A loop phenylalanine, set just past the end of a helix, marked the site examined on the target, a tail terminator from unclassified Caudoviricetes. The binder was a nanobody (VHH). All structures and effects described here came from computation, and none from experiment.

Target sequence: MIEGFFRERLEVAFPQLKWSENNYVEQDHTGTIYKEAGGTPDIYETGLQFPYYMVFIRSSDFDLAQRAAEGSVEIFHRMKEEEYTNYNGDTYEIIFIEATADATRIGRDESLMEWSSNFKVTLRRKNT

Starting nanobody: EVQLVESGGGLVQAGGSLRLSCVASGIRLSKRITAWYRQPPGNERDWVATIVGQVTYFADSVKGRFTVSRDNAKNTLYLQMNSLEPEDTATYYCWDGKSMIWGQGTLVTVSS

A model of the two together, with the target as the first chain:
């Protein structure tokens, strides 16, 4: 859907992390964009969708893990009125993005610190 | 519309110092994630620094030699480059994380 919209910006901001979409990566210094389960289907036939996304970070550089998660909130929280065309040519109107909480420390997996930030997106597909 | 304008590039001898400026319009830099990149002649853009709030991350090649500061009143981000080496020769760009806008770049040439 719009995972690439998140990844494209985060790759430039935090290139020391290896970024992926919807694919768990066990390696050090990684960031992954997940489309979360949940979000409500459009019950009013307006074409609006409310998907949830997570930015998930693993790094042995504990400060980097925290700062990348916090940085993703700074980039995307209250972002409005964007347009995104994904790899398949699907175009979305991104009406707004909101962080559902502050960046969250998930915990430690051996030597790796794990952080997340979570977003609710209001969007409409334009090219159906 | 968001615009970023870099300045302060020029010719400097190895071991010298230079301060670059990135002046923003259409946004407030104090609330943004920003980055510095550089493009050596004939090469791809290389990451230099990312600025998150009060914290800056640097590429290993410039760590300890480069610092960043911000003048919020002038809406300007500065890159202070010390102990310059010929391999620092590049066009330097600033970037805004929300708009994905790049500046036009400012050329830094370090002679040996």
């Amino acid at each position: 859907m719009i995972e690439g919209f998140f990844r494209e910006r985060l790759e430039v901001a935090f290139p020391q992390l290896k970024w992926s979409e919807n694919n768990y990566v066990e390696q050090d210094h990684t960031g992954t964009i997940y489309k979360e389960a949940g979000g409500t289907p459009d019950i009013y036939e307006t074409g609006l969708q409310f998907p949830y996304y997570m930015v998930f970070i693993r790094s042995s550089d504990f400060d980097l893990a925290q700062r990348a998660a916090e940085g993703s909130v700074e980039i995307f929280h209250r972002m409005k009125e964007e347009e995104y065309t994904n790899y398949n040519g699907d175009t979305y109107e991104i009406i707004f993005i909101e962080a559902t909480a502050d960046a969250t420390r998930i915990g430690r997996d051996e030597s790796l610190m794990e952080w997340s930030s979570n977003f609710k997106v209001t969007l409409r597909r334009k090219n159906t | 519309e968001v615009q970023l304008v870099e300045s302060g590039g020029g010719l400097v001898q190895a071991g010298g110092s230079l301060r670059l400026s990135c002046v923003a319009s259409g946004i407030r830099l104090s609330k943004r994630i920003t980055a510095w990149y550089r493009q050596p002649p004939g090469n791809e853009r290389d990451w230099v620094a990312t600025i998150v709030g009060q914290v800056t991350y640097f590429a290993d090649s410039v760590k300890g030699r480069f610092t960043v500061s911000r003048d919020n009143a002038k809406n300007t981000l500065y890159l202070q480059m010390n102990s310059l080496e010929p391999e620092d020769t590049a066009t330097y760009y600033c970037w805004d994380g929300k708009s994905m806008i790049w500046g036009q770049g400012t050329l830094v040439t370090v002679s040996s």

Residues were numbered sequentially along each chain, without an antibody scheme. The phenylalanine, target F14, lay against binder V52 in CDR2. Nearby, CDR1 faced the target helix bearing G71, E74 and I75, and CDR3 reached target R9 and M79. From the framework, Y37 and W102 met target V12, while W47 covered target P15 and Q16.

## Trial 1: T50L+K98F

The binder replacements T50L+K98F were strongly disfavored by the calculation relative to the starting design. Binder T50 had hydrogen-bonded to the backbone of target A13, while K98 had rested on target M79 and bonded through its own backbone to target R9. The variant could not be placed reliably, and the two effects could not be separated.

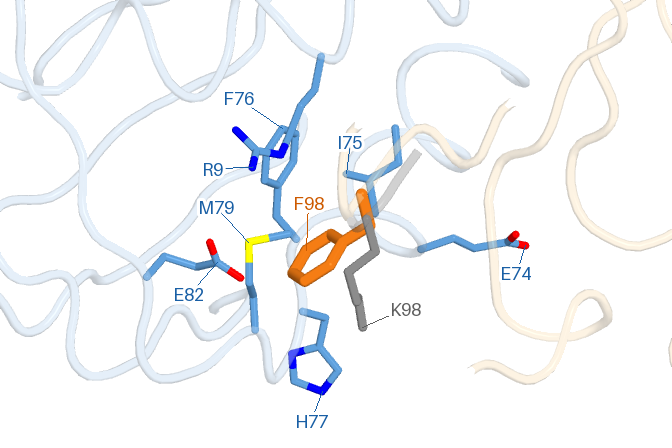
K98F laid onto the earlier pose, with the old side chain gray, the new one orange and target residues, including R9 and M79, blue. These views use one predicted model apiece and draw its polar contacts as dashes; some don't hold up in repeat predictions, and the text doesn't count them.

## Trial 2: I33Q

I33Q, in CDR1, was predicted to destabilize the complex severely. The isoleucine had lain against target G71, E74 and I75, whereas glutamine gave no dependable binding geometry. A longer, polar side chain may have fitted poorly so close to the helix.

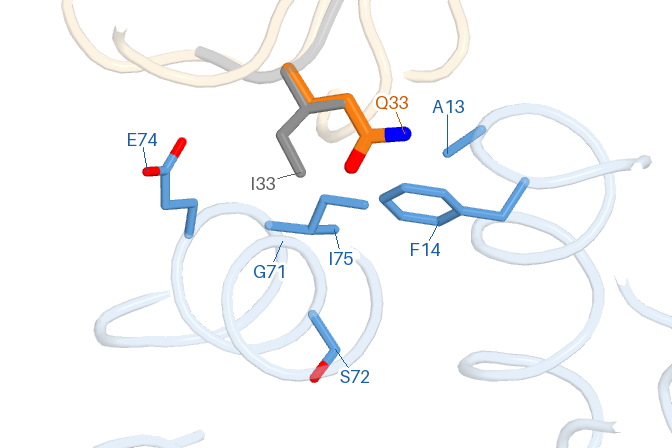
I33Q laid onto the earlier pose, near target G71, E74 and I75.

## Trial 3: K98R

With K98R, in CDR3, the modelled interface improved, and the replacement was carried forward. Arginine kept the contact with target M79 and, in place of the bond to target R9, hydrogen-bonded to the target backbone at E74, I75, H77 and R78. Its guanidinium group probably suited this helix end, where exposed carbonyls can accept hydrogen bonds from several directions.

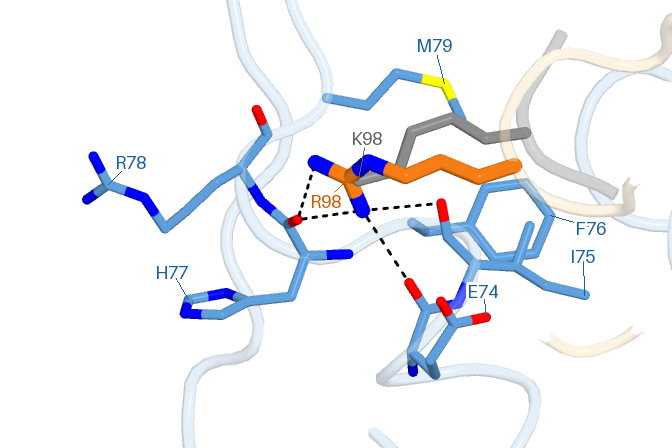
K98R beside the target stretch from E74 to M79.

## Trial 4: T50I

T50I, in CDR2, left predicted affinity about unchanged and was not retained. Isoleucine still touched target A13 but could not bond to its backbone. The binder shifted, drawing its R32 toward target I75 and H77 while its V52 left target F14, so gains and losses may have cancelled.

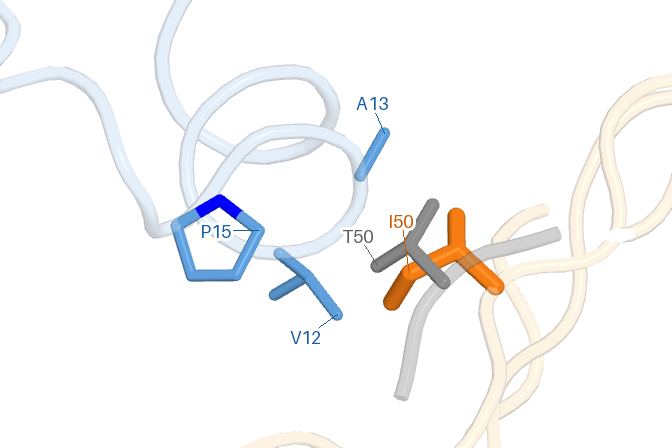
T50I beside target V12, A13 and P15.

## Trial 5: G97E+R98L

G97E+R98L made the nanobody far less likely to bind, by the model. Binder G97 had only grazed target R9 and I75, while R98 had bonded to the target backbone around the helix end. No credible pose emerged. Leucine's inability to form those bonds and crowding by glutamate were both possible causes.

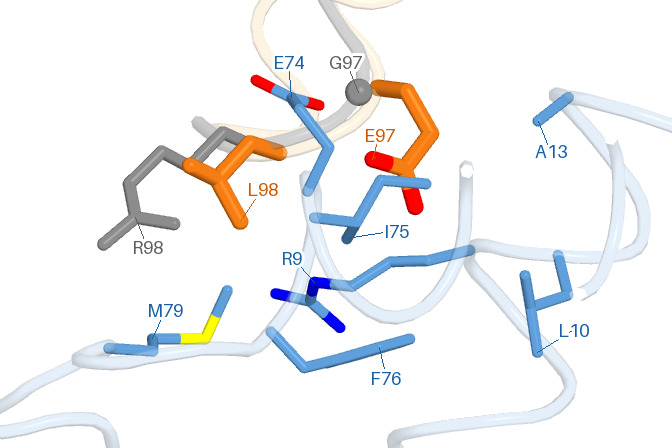
G97E+R98L laid onto the earlier pose, near target R9, I75 and M79.

## Trial 6: R32K+I33D

R32K+I33D was neither favored nor disfavored by the calculation, and the best design so far stood. Binder R32 had scarcely reached target E74, whereas lysine met target I75 and bonded to the H77 backbone. Aspartate kept only I75 of the target residues that isoleucine had covered. In a shifted pose, binder V52 moved onto target G71, E74 and I75, perhaps compensating.

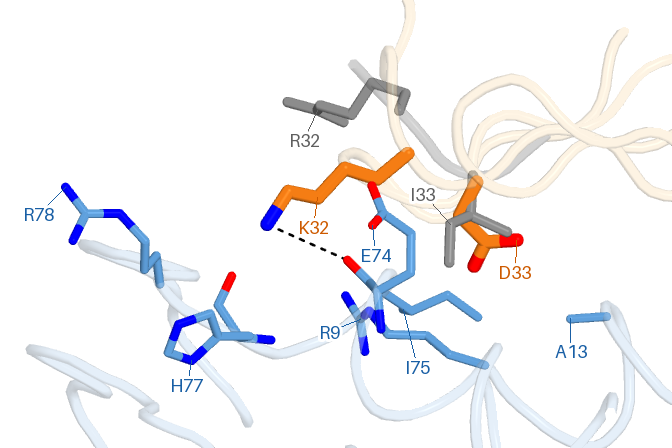
R32K+I33D near target E74, I75 and H77, with the old binder laid onto the new pose.

## Trial 7: T50Y

T50Y was expected to reduce affinity sharply. Threonine had sat against target A13 and bonded to its backbone, but the tyrosine variant had no trustworthy placement. Since isoleucine had been tolerated without that bond, the bulk of the ring was the likelier problem.

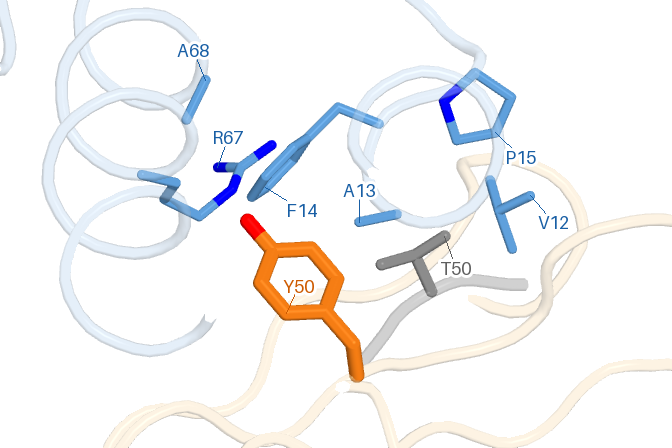
T50Y among target A13, F14, P15 and R67.

## Trial 8: R32L+V55I

The modelled interface deteriorated with R32L+V55I. Binder V55 had touched target R67 and binder R32 had brushed target E74, but neither new side chain held a lasting contact. Binder R98 also lost its bonds to the target backbone at E74, I75 and H77, suggesting that the disturbance spread to CDR3.

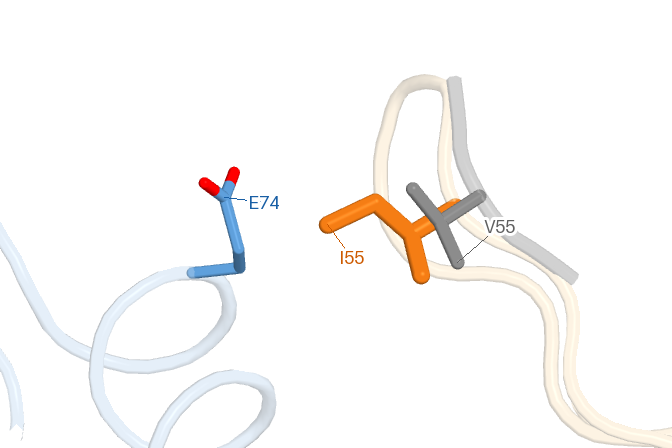
V55I and target E74, with the old binder laid onto the new pose.

## Trial 9: R32H+I33K

The calculation heavily disfavored R32H+I33K. Binder R32 had made little contact, whereas I33 had nestled among target F14, G71, E74 and I75. The variant's position was too uncertain to assign contacts. A long, charged lysine plausibly suited this largely nonpolar patch poorly, although the histidine could have contributed.

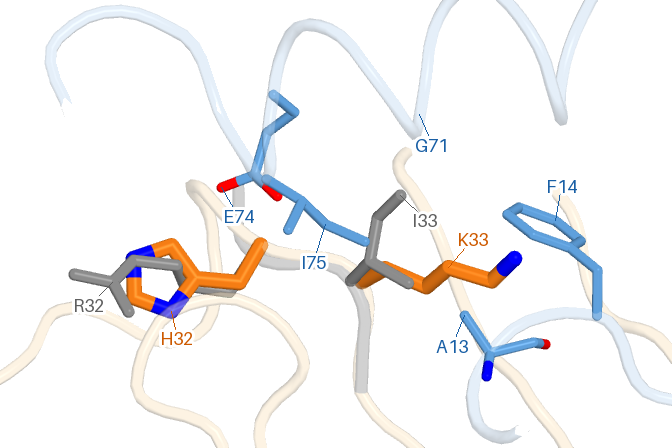
R32H+I33K laid onto the earlier pose, near target F14, E74 and I75.

## Trial 10: Y57P

Y57P, in CDR2, was predicted to destabilize the complex. Tyrosine had leaned on target L64 and R67, while proline only skimmed target F14 and R67. The binder moved, and its R98 lost bonds to target E74 and I75. Both the missing aromatic surface and proline's backbone constraint may have mattered.

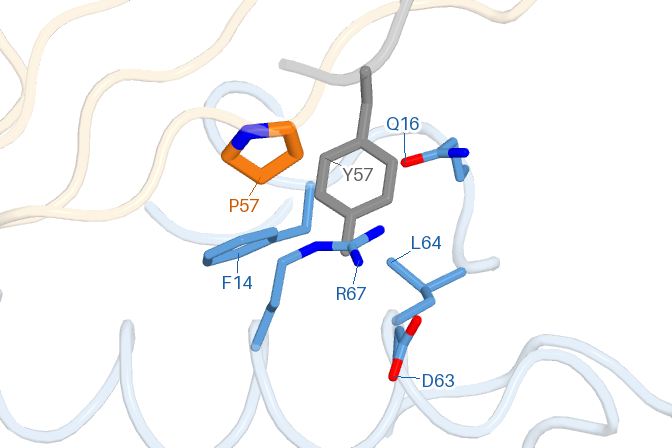
Y57P near target F14, L64 and R67.

## Trial 11: A35T+T50I

By the model, A35T+T50I was much less likely to bind than the best design so far. Binder A35 had made no persistent target contact, yet the variant found no reliable pose. Because T50I alone had been neutral, the result implicated A35T, at least alongside I50. The contacts did not explain this, though crowding within the nanobody was possible.

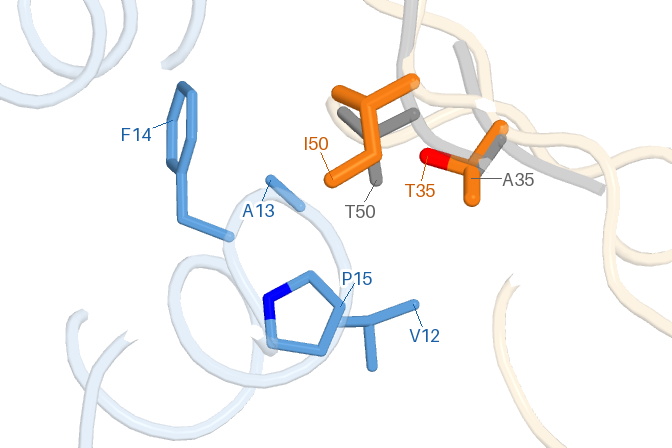
A35T+T50I beside the target stretch from V12 to P15.

## Trial 12: I33V+Y57W

I33V+Y57W was expected to enhance affinity, and both replacements joined K98R in the best design so far. Valine preserved the packing against target F14, G71 and I75, and its backbone hydrogen-bonded to target E74. Tryptophan kept target L64 and R67, extended to D63 and bonded to D61. The smaller valine may have allowed a closer approach, while the indole offered a broader face and an NH donor. Neither was tested alone.

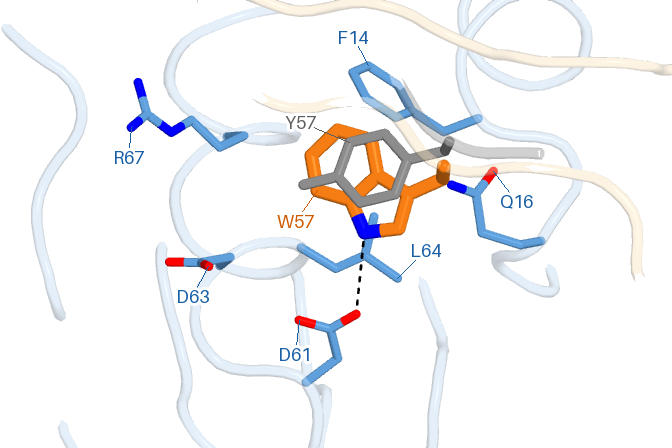
Y57W with target D61, D63, L64 and R67.

## Trial 13: G97A+M100N

G97A+M100N, in CDR3, was predicted to stabilize the complex, and the pair was kept. Where glycine had hardly met target I75, alanine packed against it and made a backbone hydrogen bond to target R9. Asparagine lay on R9 as methionine had, and binder W95 and R98 also gained contacts with that arginine. The added methyl may have filled a small gap or steadied the loop, but its share of the gain was not isolated.

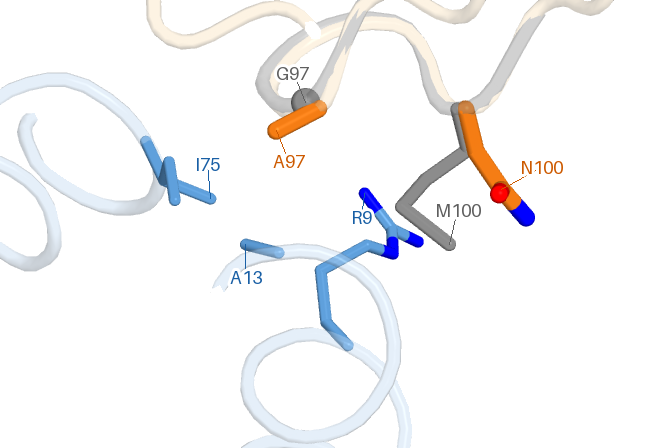
G97A+M100N with target R9, A13 and I75.

## Trial 14: R98S+N100W

R98S+N100W was disfavored by the calculation. Serine still bonded to the target backbone at E74 and I75, but the bonds to target H77 and R9 were gone. Tryptophan spread over target E8, R9 and V12, while binder R32 lost its salt bridge, and V33 its hydrogen bond, to target E74. The extra packing apparently did not repay these polar losses.

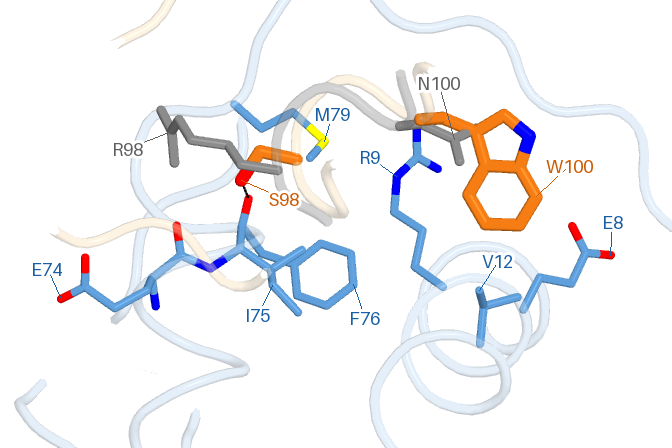
R98S+N100W with target E8, R9, V12, E74 and I75.

## Trial 15: W57N+R98Y

A reduction in affinity was expected for W57N+R98Y. Of tryptophan's target partners, asparagine retained only R67. Tyrosine reached target M79 and kept the backbone bond to target R9, but made none of arginine's bonds at the helix end. CDR1 also loosened from target F14 and E74. Either replacement could have been responsible.

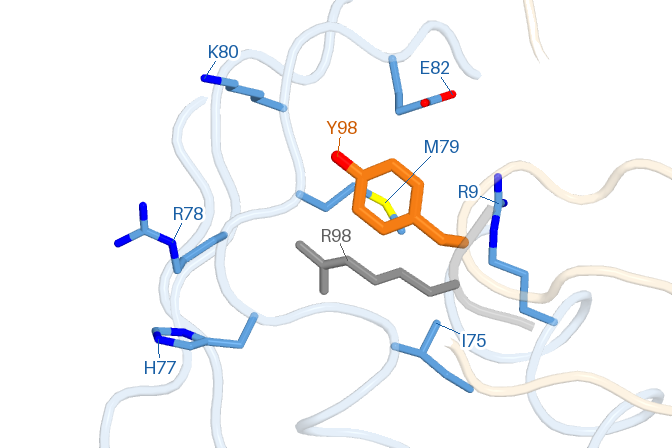
R98Y near target R9, I75, H77 and M79.

## Trial 16: V52F

V52F had no clear effect on the predicted stability of the complex and was not adopted. Valine had contacted target F14 and R67, whereas phenylalanine lay along the target helix at R67, E70, G71 and E74. Binder W57 gained target F14 but gave up D61 and D63, which may have offset the wider coverage.

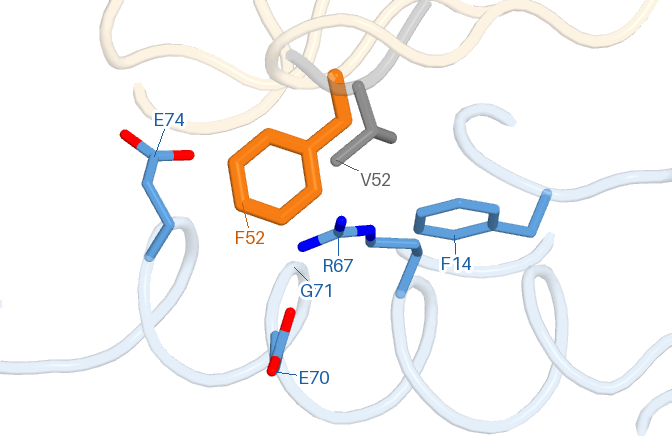
V52F with target F14, R67, E70, G71 and E74.

## Trial 17: Q54D

With Q54D, in CDR2, the nanobody was about as likely to bind, by the model, so glutamine stayed. Both side chains made only glancing contact with target R67, and the new negative charge formed no salt bridge. Binder V52 gained a backbone hydrogen bond to that arginine without evident benefit.

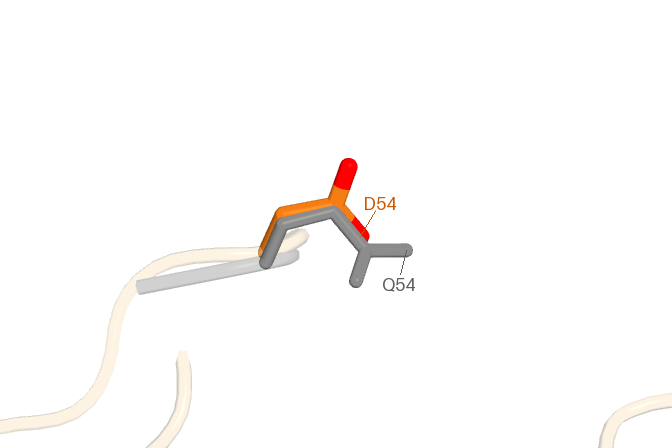
Q54D, with no target residue near enough to be drawn.

## Trial 18: V33R

The modelled interface deteriorated greatly with V33R. Valine had fitted against target F14, G71 and I75, and arginine yielded no convincing pose. Together with the glutamine and lysine variants, and the tolerated pair containing the shorter aspartate, this suggested that length mattered more here than polarity alone.

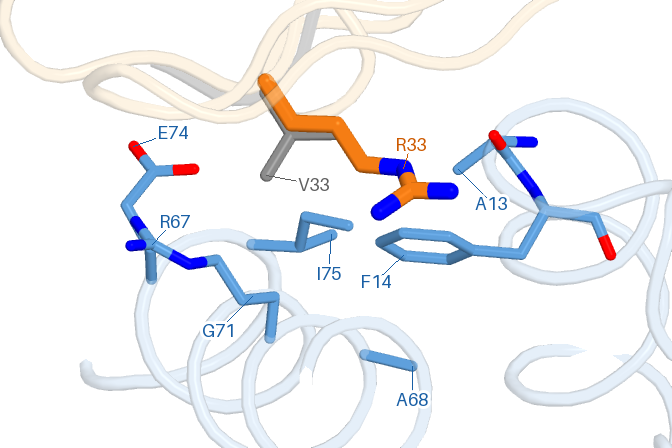
V33R laid onto the earlier pose, near target F14, G71, E74 and I75.

## The final design and the target's preferences

The best design overall came from trial 13 and carried I33V+Y57W+G97A+K98R+M100N. The calculation strongly favored it over the starting nanobody, and its interface was predicted with confidence.

Final sequence: EVQLVESGGGLVQAGGSLRLSCVASGIRLSKRVTAWYRQPPGNERDWVATIVGQVTWFADSVKGRFTVSRDNAKNTLYLQMNSLEPEDTATYYCWDARSNIWGQGTLVTVSS

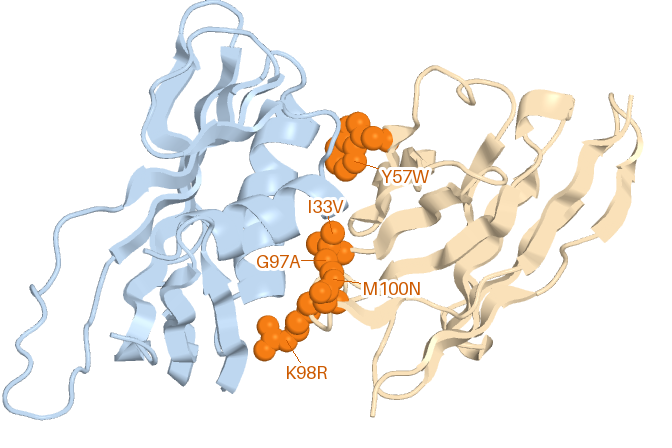
The whole final complex, with the target pale blue, the binder pale orange and side chains that differ from the start as orange spheres.

The predictions favored a binder that combined compact side chains near target F14 and I75 with hydrogen bonds to exposed target backbone. Arginine at binder position 98, bonding to the helix end around target E74 to H77, was the only replacement favored on its own. The others were favored in pairs: valine at 33 with a tryptophan at 57 that reached target D61, D63, L64 and R67, and alanine at 97 with asparagine at 100 beside target R9. Binder R32 supplied a salt bridge to target E74, and T50 and V52 met target F14. Binder Y37, W47, W95 and W102 provided aromatic cover between target R9 and Q16, but were never varied.

On the binder, the predictions argued against long polar side chains at 33, a bulky ring at 50, and threonine at 35 combined with isoleucine at 50. Variants that gave up the aromatic ring at 57 or the arginine at 98 were also disfavored, though most carried a second replacement. Positions 52 and 54 each tolerated the change tried, but added contacts brought no predicted gain when they displaced established hydrogen bonds to target D61 or the helix end.